The target is a carrier domain-containing protein from Actinomycetes.

Target sequence: MTQQTVTTAVEYHAQVSQIVNEELELEDGELTDSGHFIDDYDSDSLSLITVVSRIEKELGVAIPKTELGELFNLRLLVDAVVQYAKERADG

Starting minibinder sequence: SPGAIAEIQYVKRIIFGPFNAIVMKTFLNAPDEDDDKVIAELAKLRRVVMPILSTEIRKIRKKYGLN

Folding the sequences together gives this model.
Amino acid sequence: MTQQTVTTAVEYHAQVSQIVNEELELEDGELTDSGHFIDDYDSDSLSLITVVSRIEKELGVAIPKTELGELFNLRLLVDAVVQYAKERADG
Amino acid sequence: SPGAIAEIQYVKRIIFGPFNAIVMKTFLNAPDEDDDKVIAELAKLRRVVMPILSTEIRKIRKKYGLN
């Protein structure tokens, strides 16, 4: 694990947060790492799938569809993005 | 109005629980489809579900003497 990998995780957190804020129409400071997308922000599974689709298009990171149902807060979503970004970057 | 908040959260789960399950199953069962296309079709379903939820929330607010 290098300094570049740590910087990439911070950049992914910022980029994913922006996508989530836009799709869930959240205001500054409303989004937290632990806030439940559906329960705390009045989201639904369609909004979350839309976020994941944008992550793939804009960040080039594909999360397996079978894992999407478990990514119910920002921390979990960012961790998945970082994980699958590392697997892609090895290519 | 904790009672109203709890009932609204419950109704959201009752109405959107099945919708969320349909969304996940549809997305997982269409691996060869363009994601944008599947999302657009599911958005049509959400537009049907949203008025139903709005109606139920209005009933709860009326029950508790709210707007």

All structures and binding outcomes here are computed predictions, and none comes from an experiment.

Binder Ile39, in helix 2, rests against the target's Leu46, Ile49 and Thr50. Is it true that mutating Ile39 to Val would leave predicted binding unaffected?

Prediction: No, binding would drop sharply, and the starting design remains the incumbent, the best so far. No reliable bound structure emerges. Valine is one carbon shorter and probably fills this largely nonpolar patch less well.

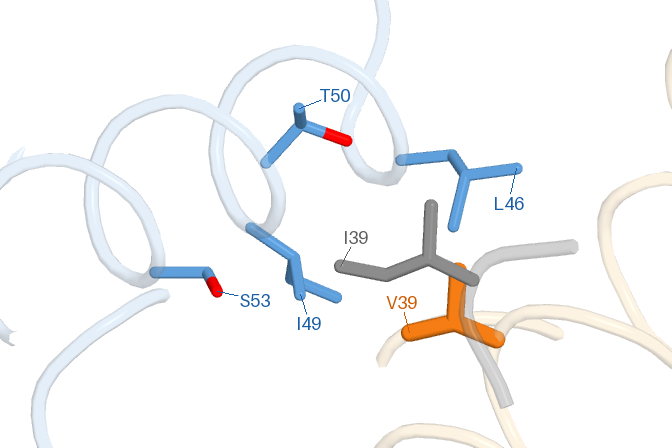
Ile39 to Val, with the old side chain gray, the new one orange, and target Leu46, Ile49, Thr50 and Ser53 blue. Each close-up shows one of several predicted models, with close polar atoms joined by dashes; the text counts only contacts that most of the models share.

Binder Arg46, in helix 2, forms a salt bridge with target Asp44, lies against target Leu46 and hydrogen-bonds to target Ser47. Arg46 to Asp: good idea or bad idea for binding?

Prediction: Bad idea; modelled binding falls steeply, and the binder cannot be placed with confidence. Reversing the charge likely turns attraction to target Asp44 into repulsion.

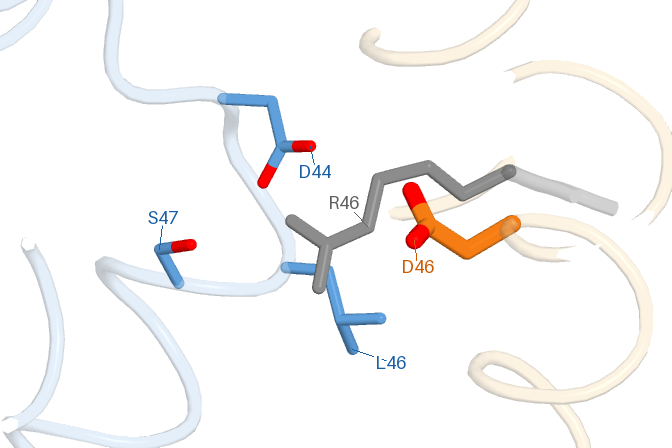
Arg46 to Asp, beside target Asp44, Leu46 and Ser47.

True or false: with Arg46 to Met, replacing the same partner of target Asp44, Leu46 and Ser47, the design is expected to bind less well than the incumbent?

Prediction: True, it binds far less well, again without a dependable bound arrangement. Methionine is long but can neither form a salt bridge nor donate a hydrogen bond, which suggests that packing alone is insufficient here.

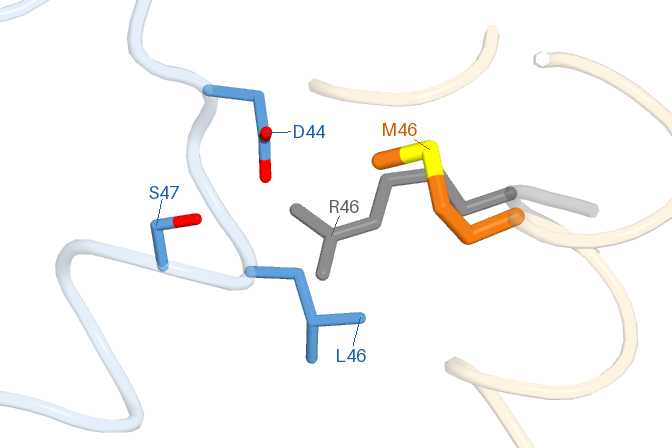
Arg46 to Met, beside target Asp44, Leu46 and Ser47.

Binder Leu42, in helix 2, touches target Leu46. Is it true that Leu42 to Val would make no difference to predicted binding?

Prediction: No, binding would drop a long way. The complex becomes uncertain, plausibly because the shorter valine cannot reach the target leucine and is less suited to a helix.

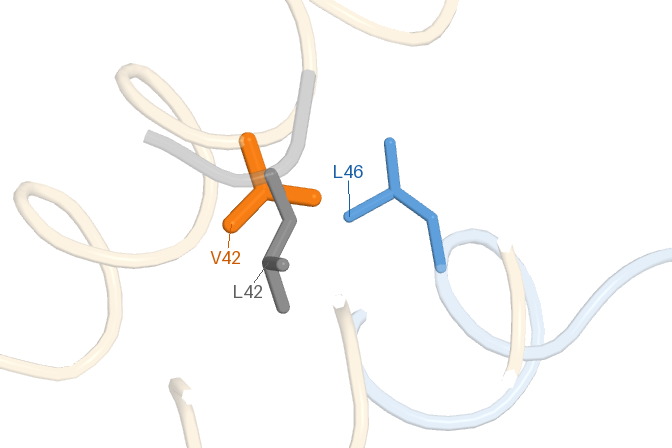
Leu42 to Val, next to target Leu46.

Binder Asn20, in helix 1, sits against target Ser45 and hydrogen-bonds to both its backbone and its side chain. Is Asn20 to His a good idea or a bad one?

Prediction: A bad one; computed binding drops. Histidine still touches target Ser45 and bonds to its side chain, but the backbone bond disappears, as does binder Met24's contact with that serine. The ring probably cannot reproduce the amide's geometry.

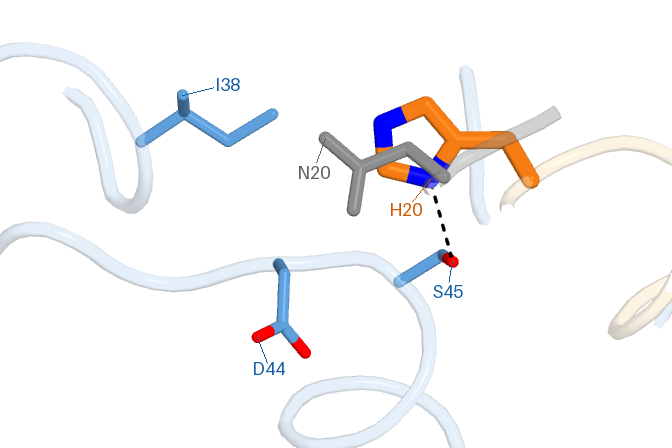
Asn20 to His, with target Ile38, Asp44 and Ser45.

Binder Arg13, in helix 1, has no lasting contact with the target. True or false: Arg13 to Lys weakens predicted binding?

Prediction: False; the design binds about as well, and the incumbent stays. Lysine keeps the positive charge and also finds no steady partner, so the interface presumably changes little.

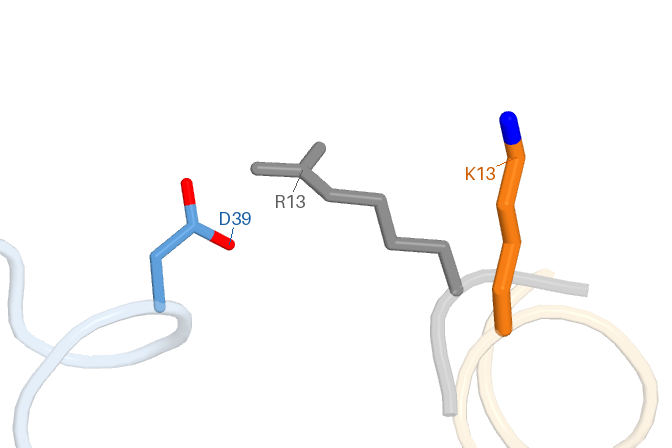
Arg13 to Lys, with target Asp39.

Binder Val38, in helix 2, makes no persistent target contact. Is it true that Val38 to Thr would leave modelled binding unaffected?

Prediction: No, binding would rise, and this design becomes the incumbent. Thr38 does not engage the target either, but target Lys65 gains hydrogen bonds to the backbone of binder Phe27 and Ala30, plus a salt bridge with binder Asp32. Binder Asp35 is no longer near the like-charged target Glu56, while binder Ile39 loses contact with target Leu46. The benefit seems indirect, perhaps from a shift in how the binder sits.

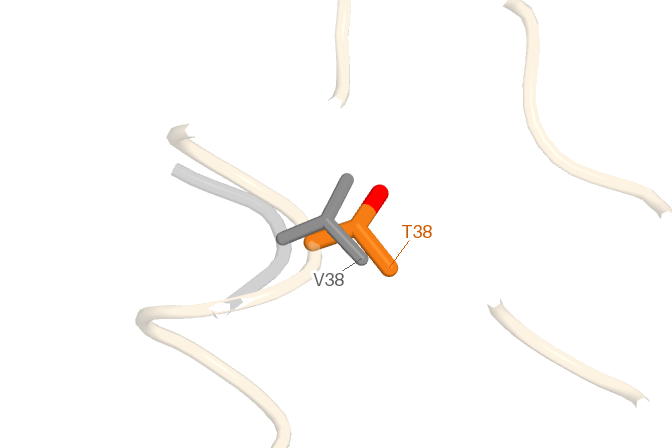
Val38 to Thr, with no target residue near enough to draw.

Binder Phe16, in helix 1, lies against target Asp44. Phe16 to Tyr: good idea or bad idea?

Prediction: Neither, really. Computed binding holds steady, and Phe16 stays. Tyrosine keeps the contact and adds a hydrogen bond to target Asp44, which may only repay the cost of taking both groups away from water.

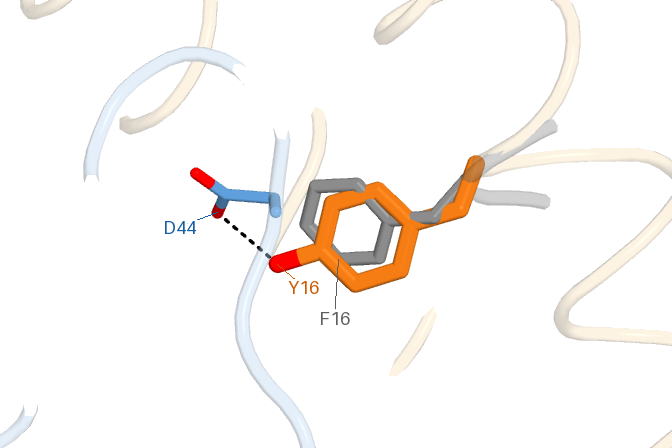
Phe16 to Tyr, beside target Asp44.

In the incumbent, binder Met24 in helix 1 touches target Ser45 and Ile49. True or false: with Met24 to Tyr, expected binding falls below the incumbent's?

Prediction: True, the design binds less well. Tyrosine meets target Leu68 and Gly69 instead, suggesting that a rigid ring cannot settle where the flexible methionine does.

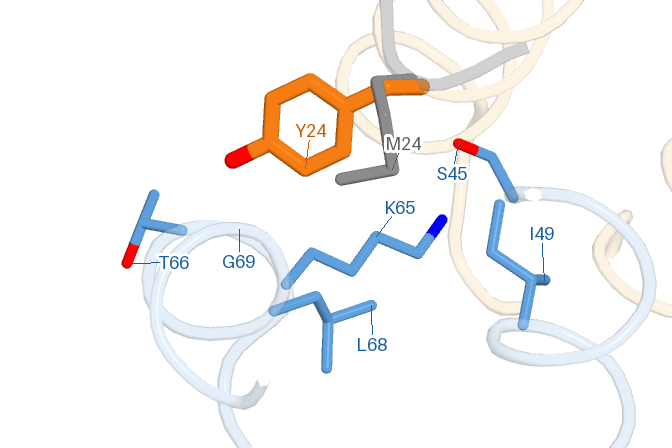
Met24 to Tyr, with target Ser45, Ile49, Lys65, Thr66, Leu68 and Gly69.

Binder Leu45, in helix 2, has no regular partner on the target. Is it true that Leu45 to Phe would leave predicted binding unchanged?

Prediction: No, binding would rise, and Phe45 joins Thr38 in a new incumbent. The ring has no steady target contact either. Binder Phe19 loses touch with target Leu46, and binder Met24 with target Ser45 and Ile49. These contacts do not explain the gain.

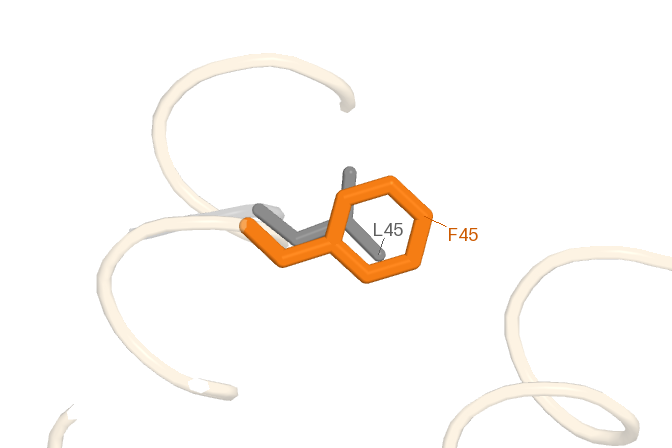
Leu45 to Phe, with no target residue within drawing range.

Binder Asp36, in helix 2, forms a salt bridge with target Lys57. Is Asp36 to Tyr a good or a bad idea for binding?

Prediction: Bad idea; expected binding drops heavily, and no trustworthy complex is found. Losing the charge pair is a likely cause, though the ring's bulk may contribute.

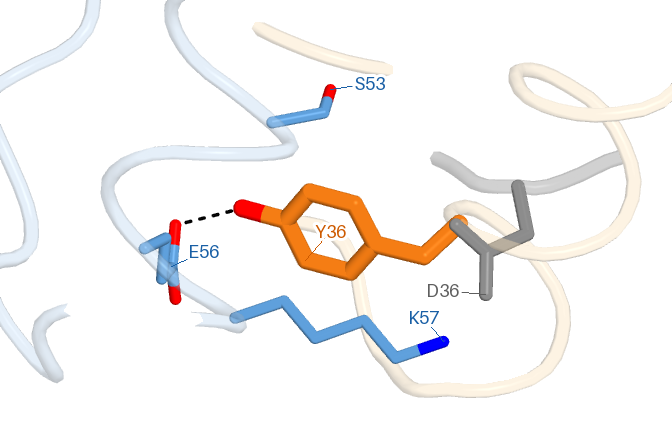
Asp36 to Tyr, near target Ser53, Glu56 and Lys57.

Binder Asn20 now touches target Asp44 as well as Ser45, and retains its hydrogen bonds to that serine. True or false: Asn20 to Val lowers predicted affinity?

Prediction: True, and by a large margin, with no settled binding position. Valine's side chain cannot hydrogen-bond. Together with the milder loss for histidine, this suggests that the bonds to target Ser45 matter.

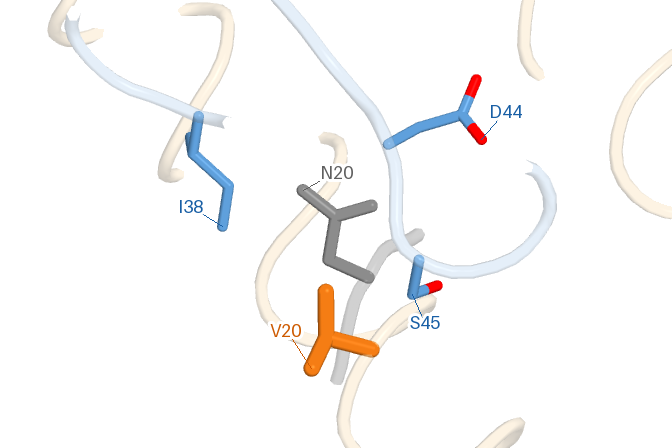
Asn20 to Val, with target Ile38, Asp44 and Ser45.

Binder Val23, in helix 1, nestles against target Ser45 and Leu46. Is it true that Val23 to Ile would leave computed binding unaffected?

Prediction: No, binding would drop. Isoleucine touches the same residues, and binder Met24 even regains target Ile49, so the contacts give no clear reason. The extra carbon may crowd a snug site.

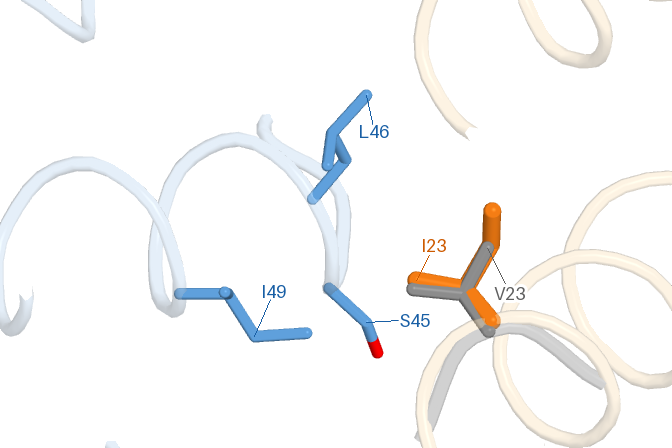
Val23 to Ile, with target Ser45, Leu46 and Ile49.

The ring of binder Phe16 still rests on target Asp44. Phe16 to Met: good idea or bad idea?

Prediction: Good idea; modelled affinity rises, and Met16 is carried forward with Thr38 and Phe45. Methionine only grazes target Asp44. Removing a ring from beside that charge may leave it better hydrated, a relief that tyrosine would not offer.

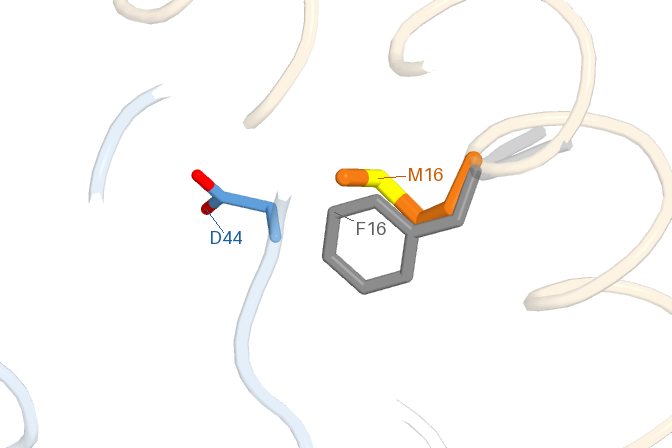
Phe16 to Met, beside target Asp44.

Binder Arg46 still pairs with target Asp44 and contacts target Leu46 and Ser47. True or false: with Arg46 to Gln, predicted binding no longer matches the incumbent's?

Prediction: True, the design binds less well. Glutamine hydrogen-bonds to target Asp44 and touches Leu46, but lacks the salt bridge and the bond to Ser47. The loss is milder than with aspartate or methionine in the starting design, so a neutral hydrogen-bond donor may do part of arginine's job.

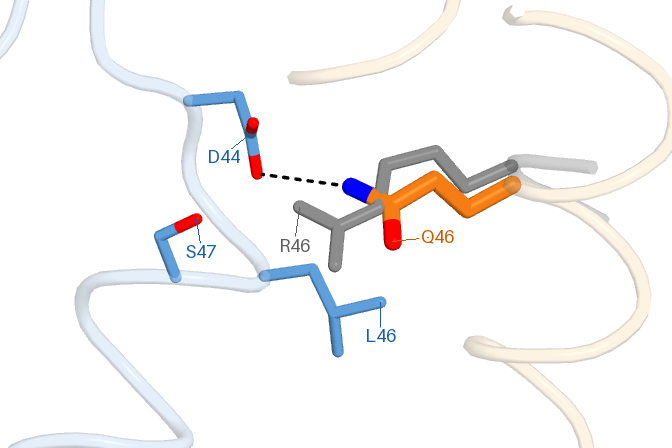
Arg46 to Gln, beside target Asp44, Leu46 and Ser47.

Binder Ile39 now leans only on target Ile49. Is it true that Ile39 to Tyr would leave expected binding as it is?

Prediction: No, binding would drop greatly. Tyrosine reaches target Leu46 and Ile49 and hydrogen-bonds to Thr50, but binder Asp36 loses its salt bridge with target Lys57. The ring may wedge the surfaces apart. Since valine also fares badly, this position appears sensitive to size in both directions.

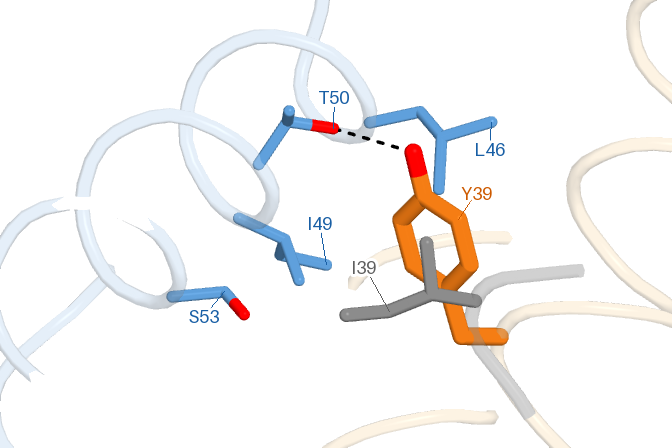
Ile39 to Tyr, with target Leu46, Ile49, Thr50 and Ser53.

Binder Asp35, in helix 2, forms a salt bridge with target Lys65. Asp35 to Ser: good idea or bad idea?

Prediction: Neither; modelled binding stays about level, and the incumbent is kept. Serine makes no stable target contact. The bridge may be dispensable because binder Asp32 and the nearby backbone already hold target Lys65.

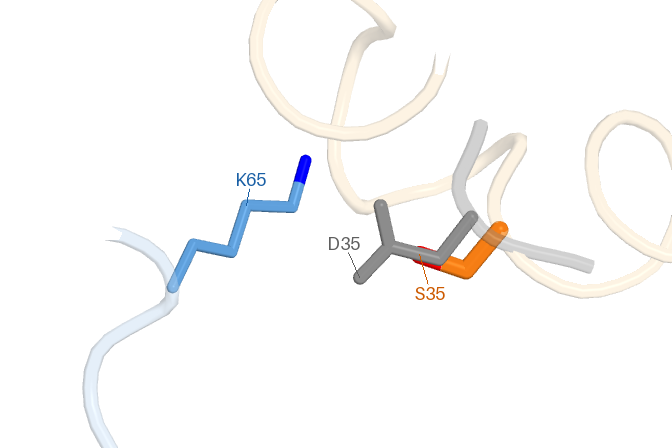
Asp35 to Ser, near target Lys65.

The best design overall combines Phe16 to Met, Val38 to Thr and Leu45 to Phe. It is predicted to bind far better than the start, with a confidently modelled interface.

Its sequence: SPGAIAEIQYVKRIIMGPFNAIVMKTFLNAPDEDDDKTIAELAKFRRVVMPILSTEIRKIRKKYGLN

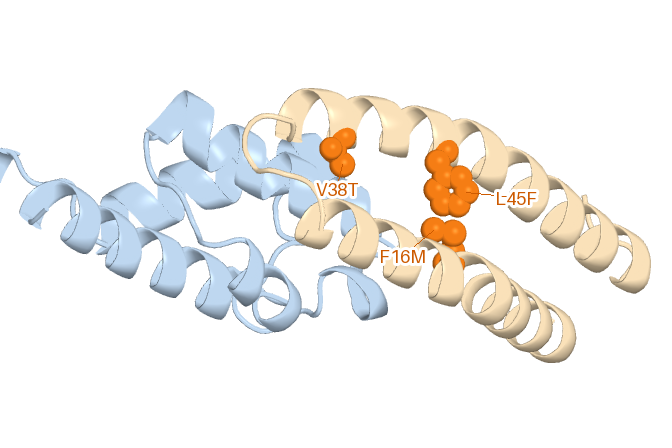
The final complex, with the target pale blue, the binder pale orange, and side chains that differ from the start as orange spheres.

Against this target, the predictions favor a closely fitted nonpolar center surrounded by matched polar groups. Binder Val23, Phe27, Ile39 and Leu42 cover target Leu46 and Ile49, although Phe27 is never varied. Around them, the binder does best with arginine at 46 for target Asp44 and Ser47, asparagine at 20 for target Ser45, and aspartate at 36 for target Lys57. Target Lys65 is held by binder Asp32 and the backbone of Phe27 and Ala30, with Asp35 apparently optional.

The predictions also favor methionine over an aromatic ring at binder position 16, and threonine at 38 and phenylalanine at 45, both outside the contact surface. They argue against shortening the binder's side chains at 39 or 42, enlarging those at 23, 24 or 39, and giving up the polar groups at 20, 36 or 46.